The target is a Zn-dependent protease from Alphaproteobacteria.

Target sequence: MTEREWSRLRAPTLADMEALADAAFAALPQRFTRLCEGLVIRVEDFPDDETLDDMQCESEFDLLGLFRGRGLTQGAHLSETGEQPNMIWLYRRPILDYWADSDDTLEAIVTHVLVHEIGHHFGLTDDDMEEIERRAG

Starting minibinder sequence: SSEEKAYLLVISRNGKSIKEEMSKEEAEEVQKDMKELFGDAVSASLEEEDLSEIEGFPLVVAIAEDEGEAEEYKEKILEILQR

This is the structural model for those sequences.
Amino acid sequence: MTEREWSRLRAPTLADMEALADAAFAALPQRFTRLCEGLVIRVEDFPDDETLDDMQCESEFDLLGLFRGRGLTQGAHLSETGEQPNMIWLYRRPILDYWADSDDTLEAIVTHVLVHEIGHHFGLTDDDMEEIERRAG
Amino acid sequence: SSEEKAYLLVISRNGKSIKEEMSKEEAEEVQKDMKELFGDAVSASLEEEDLSEIEGFPLVVAIAEDEGEAEEYKEKILEILQR
């Protein structure tokens, strides 16, 4: 790609981010994703005000992703009652903002955020995730 | 051993647990995948003889050979993780 090719690109849209999130999930080991059946992945530009309040965020840019649900041990699959499934939200604008200050690819960042939120599906807290990253380093 | 039925246990320090019946080979592959994704947060301690190694881990992935063993492991693992 030449120098001028960068200047002609547009930022990823919501649709682009949705496709990237779906591809990142599909690239995870198939037997692992079997444990994530019924998980619904959504992409939005920003968390809504209720979410920002619930998560005690000071800025709409503070939250890159969110998990809401009960996990597999609580019967998280869509049932005959139409119960709300376990949900993962990825936030486009916060992710792109993080990417602008990162040496990583957008694909790697989206994968990392996705795996982080899947950790909550398995019962890991944010503190647990920080400990994991610290031990890896 | 690859065609044998087993129970995969995913147990968090926070008390959430998942039990899935699958082949032993499939369970071993999931255990490997979980370790790759979550690193040191996942203990692969599979035997009863020394569960002290999992103390303090936020997540354990274990494999049991039958449902009775699975329930026994779940209780023992949770007790240790919550110490």

All structures and binding outcomes described here are computed predictions, not measurements.

The first variant changes the binder from N to W at position 14 and F to L at position 57, and we would expect weaker binding than the starting design's. Both residues lie in loops. N14 hydrogen-bonds to the backbone of target G123, whereas F57 has no consistent partner. The variant cannot be placed reliably on the target, so loss of that bond is only a possible cause.

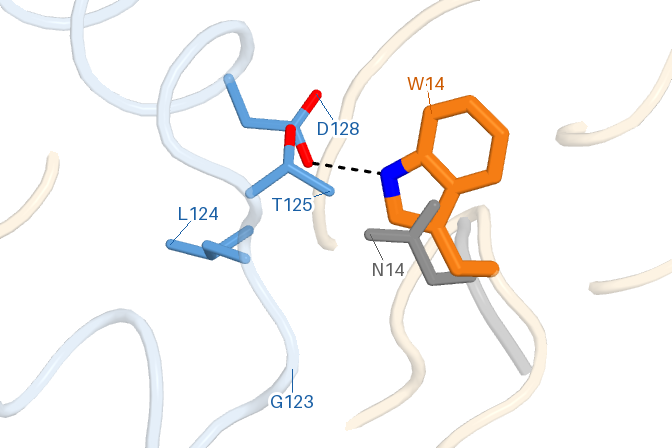
N to W at position 14 near target G123 and D128, with the old side chain gray, the new one orange and target residues blue. In every panel, a dashed line is a polar contact in that particular model; some don't hold up in repeat predictions, and the text doesn't count them.

Once M to W at position 34 and P to H at position 58 are in the sequence, predicted affinity is essentially unchanged. In the binder's first helix, W34 keeps methionine's contacts with target F32 and F122, adds L35 and hydrogen-bonds to the R31 backbone. Loop residue 58 trades packing against target L124 and D128 for contact with T125 and a hydrogen bond to D128. The binder shifts and its R13 loses a salt bridge to target D128, so gains and losses may cancel. Neither change is kept.

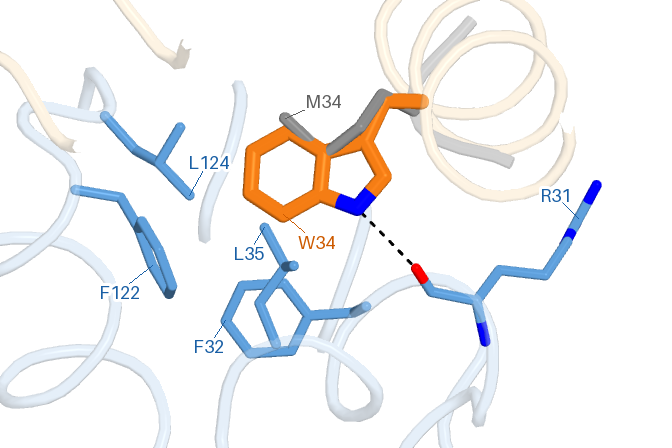
M to W at position 34 beside target R31, F32, L35 and F122, with the old binder overlaid on the new pose.

Modelling of D to R at position 33 with V to I at position 61 places the variant far below the starting design. Helical D33 rests against target P29, while V61, in the third strand, makes no lasting contact. No dependable complex emerges, but the new arginine may be repelled by nearby target R31.

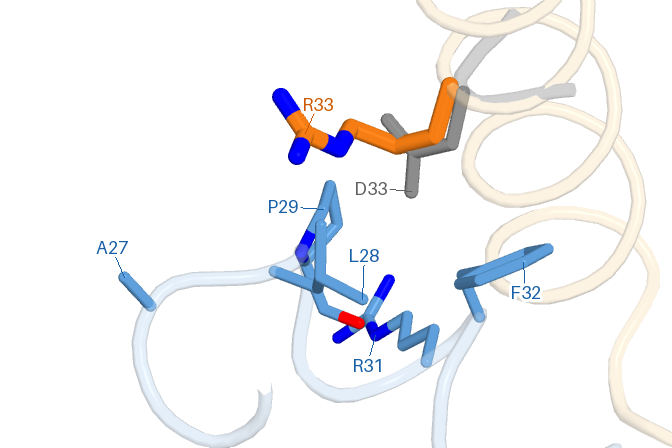
D to R at position 33 near target P29 and R31, with the variant overlaid on the earlier pose.

Set against the starting design, a variant with K to P at position 5 and L to M at position 37 is predicted to bind tighter. Loop position 5 has no steady contact before or after, and helical M37 meets target F32 and V115 just as leucine does. Flexible methionine may fit this hydrophobic patch better, or proline may stiffen the loop; the contacts do not settle the matter. Both changes are carried forward.

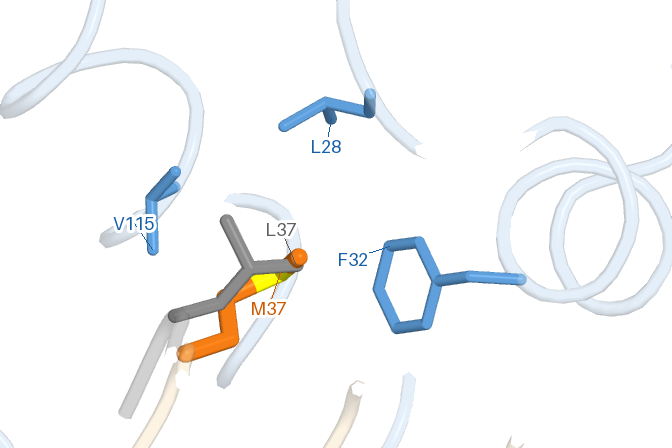
L to M at position 37 beside target L28, F32 and V115.

For L to W at position 8 with M to W at position 37, we would expect much weaker binding than that of the best design so far. L8, in the first strand, lies against target L35, and M37 against target F32 and V115. The variant's placement is uncertain, but one or both tryptophans may be too bulky for these sites.

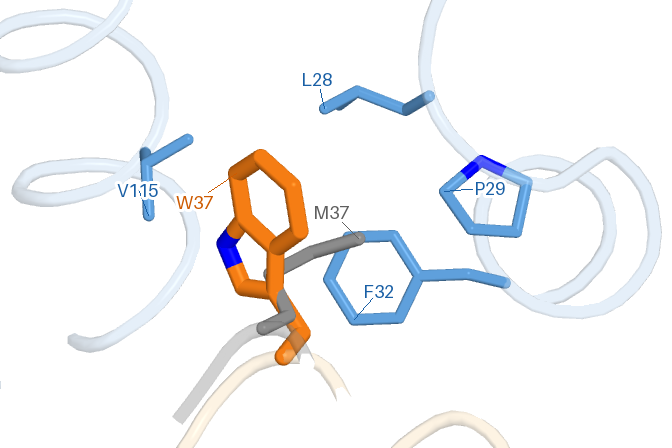
M to W at position 37 near target F32 and V115.

With D to R at position 33 and D to E at position 40 in place, predicted affinity is far lower. In the best design so far, D33 forms a salt bridge with target R31, and loop residue D40 forms another with target R135. The variant has no reliable binding geometry. Charge reversal at position 33 seems the likelier cause, since glutamate preserves the charge at position 40.

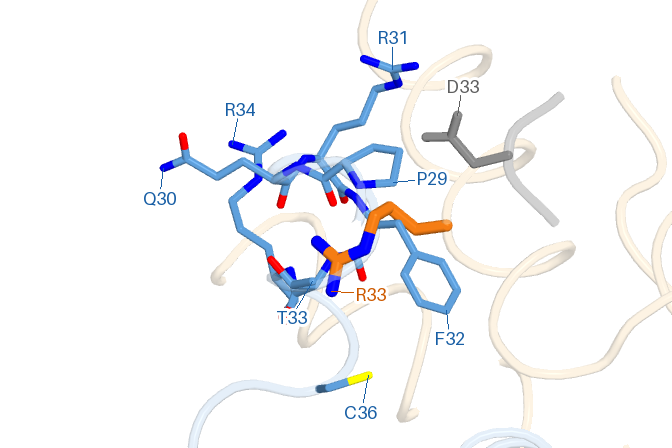
D to R at position 33 near target P29, R31 and F32, with the variant superposed on the earlier pose.

The prediction for A to M at position 41 places it below the best design so far. This loop alanine sits against target L124 and I132. Methionine keeps I132 but leaves L124 for D128 and E131, which suggests that the longer hydrophobic chain does not fit and is pushed toward acidic surface.

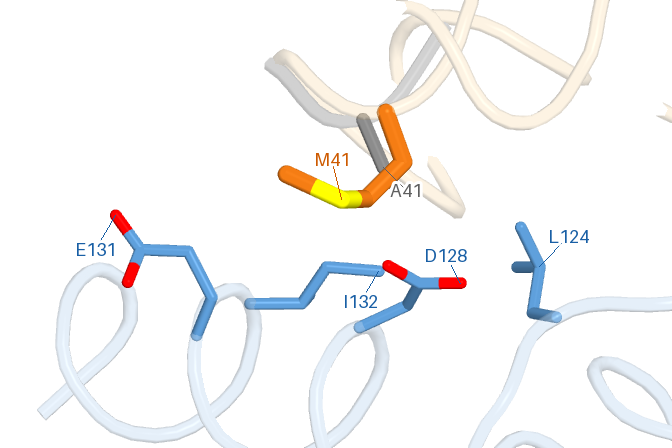
A to M at position 41 among target L124, D128, E131 and I132.

Compared with the best design so far, K to H at position 16 with P to N at position 58 is predicted to bind much more weakly. Position 16, in the second strand, touches target L72 either way. N58 gives up proline's contact with target L124 and hydrogen-bonds to D128, which loses its salt bridge to binder R13. Similar losses accompany the earlier H58 variant at no net cost, so they do not fully explain this drop.

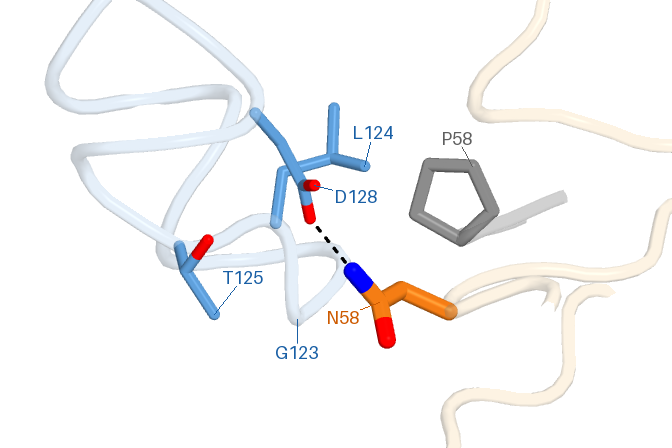
P to N at position 58 beside target L124 and D128.

For M to F at position 34, we would expect stronger binding than that of the best design so far. Phenylalanine retains target F32 and F122 and also reaches L35, probably filling this hydrophobic site more completely. Elsewhere, binder E21 gains a backbone hydrogen bond to target R34, while binder F38 loses touch with target F122. The gain belongs to this single change, which is kept.

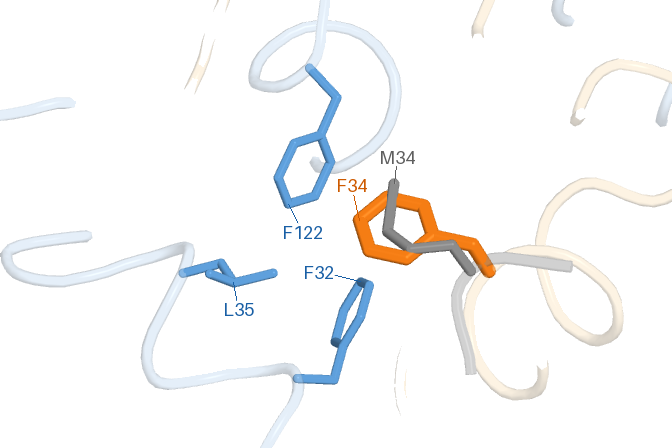
M to F at position 34 among target F32, L35 and F122.

Once Q to R at position 82 is introduced, predicted affinity stays about the same. Neither side chain engages the target consistently from this site in the second helix, and the change is not retained.

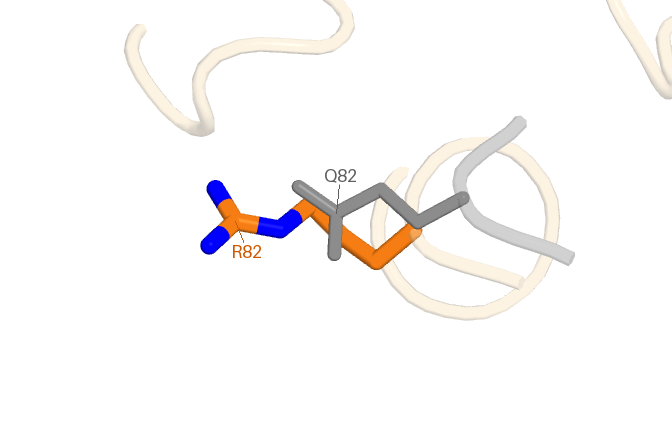
Q to R at position 82, with no target residue close enough to show.

Modelling puts S to D at position 12 with R to Y at position 13 below the best design so far. In the first strand, D12 keeps serine's contact with target G123 and adds L72. In the adjoining loop, tyrosine forfeits arginine's salt bridge to target D128 and finds no new partner. Binder E21 also loses its bond to target R34. A more negative segment may be unwelcome near the target's D128.

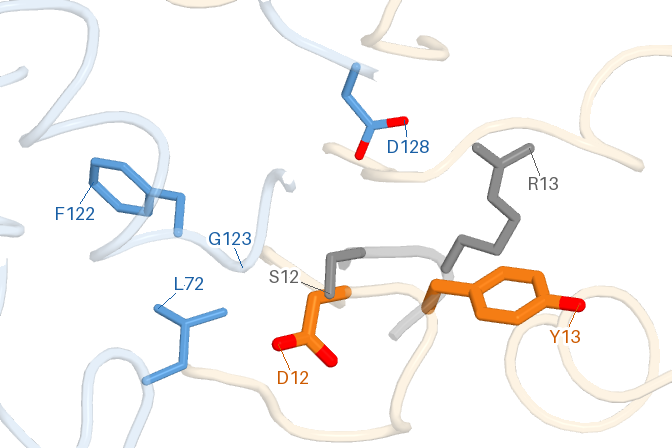
S to D at position 12 and R to Y at position 13 near target L72, G123 and D128.

Against the best design so far, K to W at position 16 with K to E at position 19 is predicted to bind tighter. Both lie in the second strand. K16 contacts target F122 and hydrogen-bonds to the H121 backbone, whereas W16 lies against Q74 in a target loop. E19 reaches target L35, where lysine has no steady contact. Binder V10 gains target L72, although the contacts of binder R13 with target D128 and binder E20 with target L35 lapse. The new packing may outweigh these losses, and both changes are carried forward.

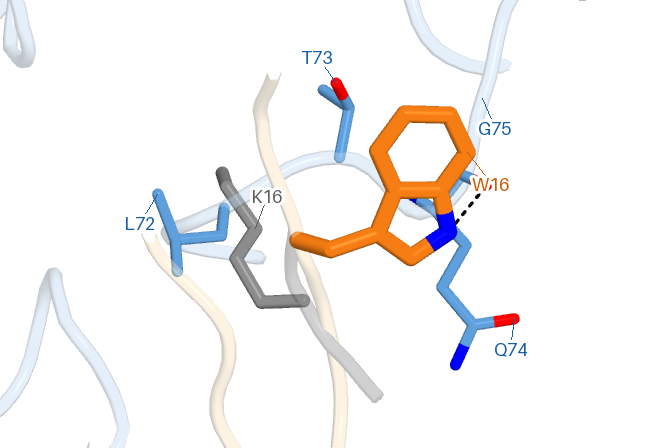
K to W at position 16 beside target L72 to G75, with the old binder overlaid on the new pose.

For V to Y at position 30 with F to I at position 34, we would expect far weaker binding than that of the best design so far. Helical V30 lies against target R31, and F34 against target F32, L35 and F122. The variant yields no trustworthy complex. Tyrosine may crowd the interface, or the shorter, branched isoleucine may underfill the site of the ring.

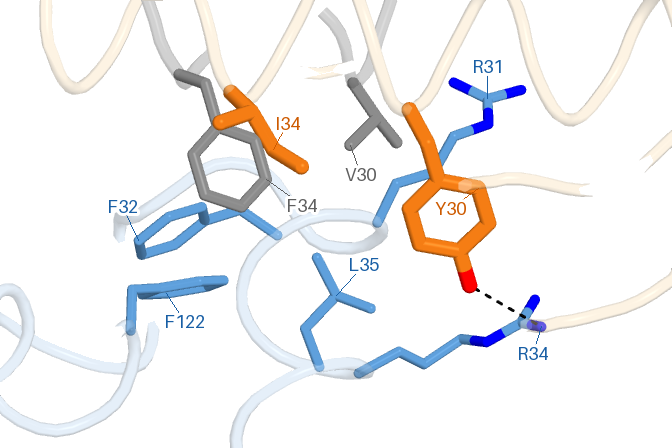
V to Y at position 30 and F to I at position 34 near target R31, F32, L35 and F122.

With M to Q at position 22 and D to W at position 33 in the sequence, predicted affinity is much lower. Loop position 22 loses only a glancing contact with target R34. W33 still meets target P29 and F32 but cannot form aspartate's salt bridge with R31. Binder E21 and E26 now pair with that arginine, E26 abandoning target R34, and binder L8 leaves target L35. Removing the acid may therefore unsettle the surrounding interface.

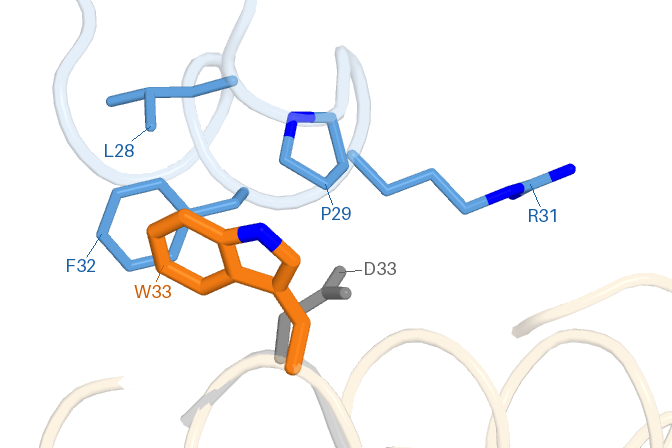
D to W at position 33 beside target P29, R31 and F32.

The prediction for V to D at position 30 with D to R at position 33 falls far below the best design so far. R33 keeps target P29 but loses F32 and the salt bridge to R31. D30 adds a salt bridge to valine's packing against target R31, and binder E19 forms one too. Binder L8 and E26 again lose target L35 and R34, respectively. Acids elsewhere apparently cannot replace the original arrangement.

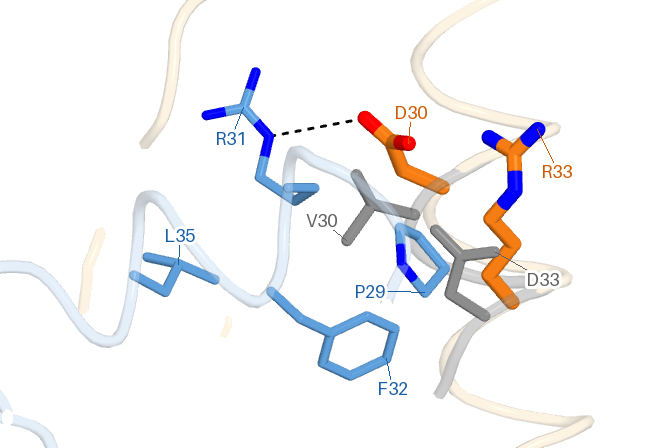
D to R at position 33 and V to D at position 30 near target P29, R31, F32 and L35.

Relative to the best design so far, N to H at position 14 with W to L at position 16 is predicted to bind much more weakly. Where N14 only grazes target L72, H14 meets T125 and hydrogen-bonds to D128. L16, however, merely brushes the target loop where tryptophan rests on Q74. Binder R13 and I18 gain contacts, but L8 loses target L35, and V10 loses target L72 and F122. The new contacts seem not to repay the lost strand packing.

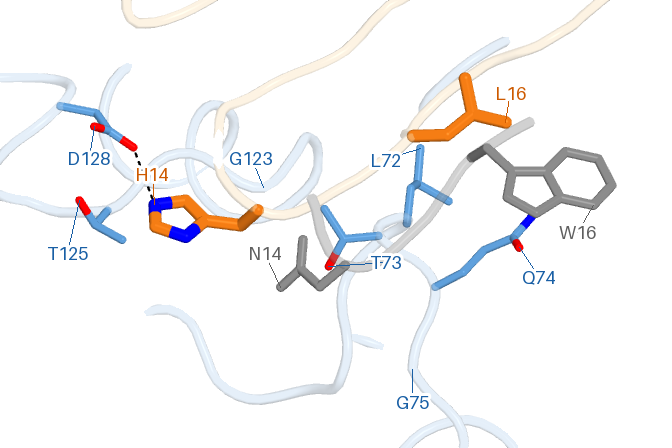
W to L at position 16 and N to H at position 14 near target L72, Q74, T125 and D128.

The best design overall carries K to P at position 5, K to W at position 16, K to E at position 19, M to F at position 34 and L to M at position 37. Its interface is modelled with confidence, and it is predicted to bind far more strongly than the starting design.

Final sequence: SSEEPAYLLVISRNGWSIEEEMSKEEAEEVQKDFKEMFGDAVSASLEEEDLSEIEGFPLVVAIAEDEGEAEEYKEKILEILQR

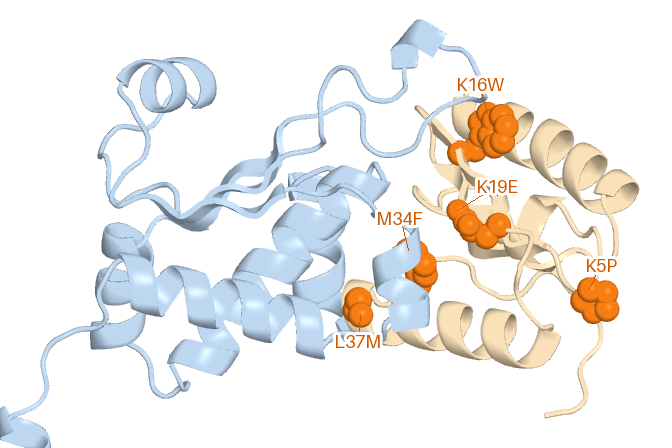
The final complex, with the target pale blue, the binder pale orange and side chains that differ from the start as orange spheres.

The predictions favor a binder that covers the target's hydrophobic surface with closely fitted side chains. The clearest preference is for phenylalanine at position 34, against target F32, L35 and F122. Binder M37 and F38 extend this core toward target V115, L8 and V10 flank it, and a small A41 joins P58 and L59 around target L124. W16, against target Q74, and E19 are favored as a pair, as are M37 and the noncontacting P5, so their separate contributions remain unknown.

Around this core, the favored design sets acids against the target's arginines: E26 with R34, E29 and D33 with R31, and D40 with R135. Every variant that replaces D33 fares far worse, although each carries a second change. The predictions also argue against a long side chain at position 41. Less certainly, because the changes come in pairs, they disfavor tryptophan at positions 8 and 37, tyrosine or aspartate at position 30, and smaller aliphatic residues in place of the rings at positions 16 and 34.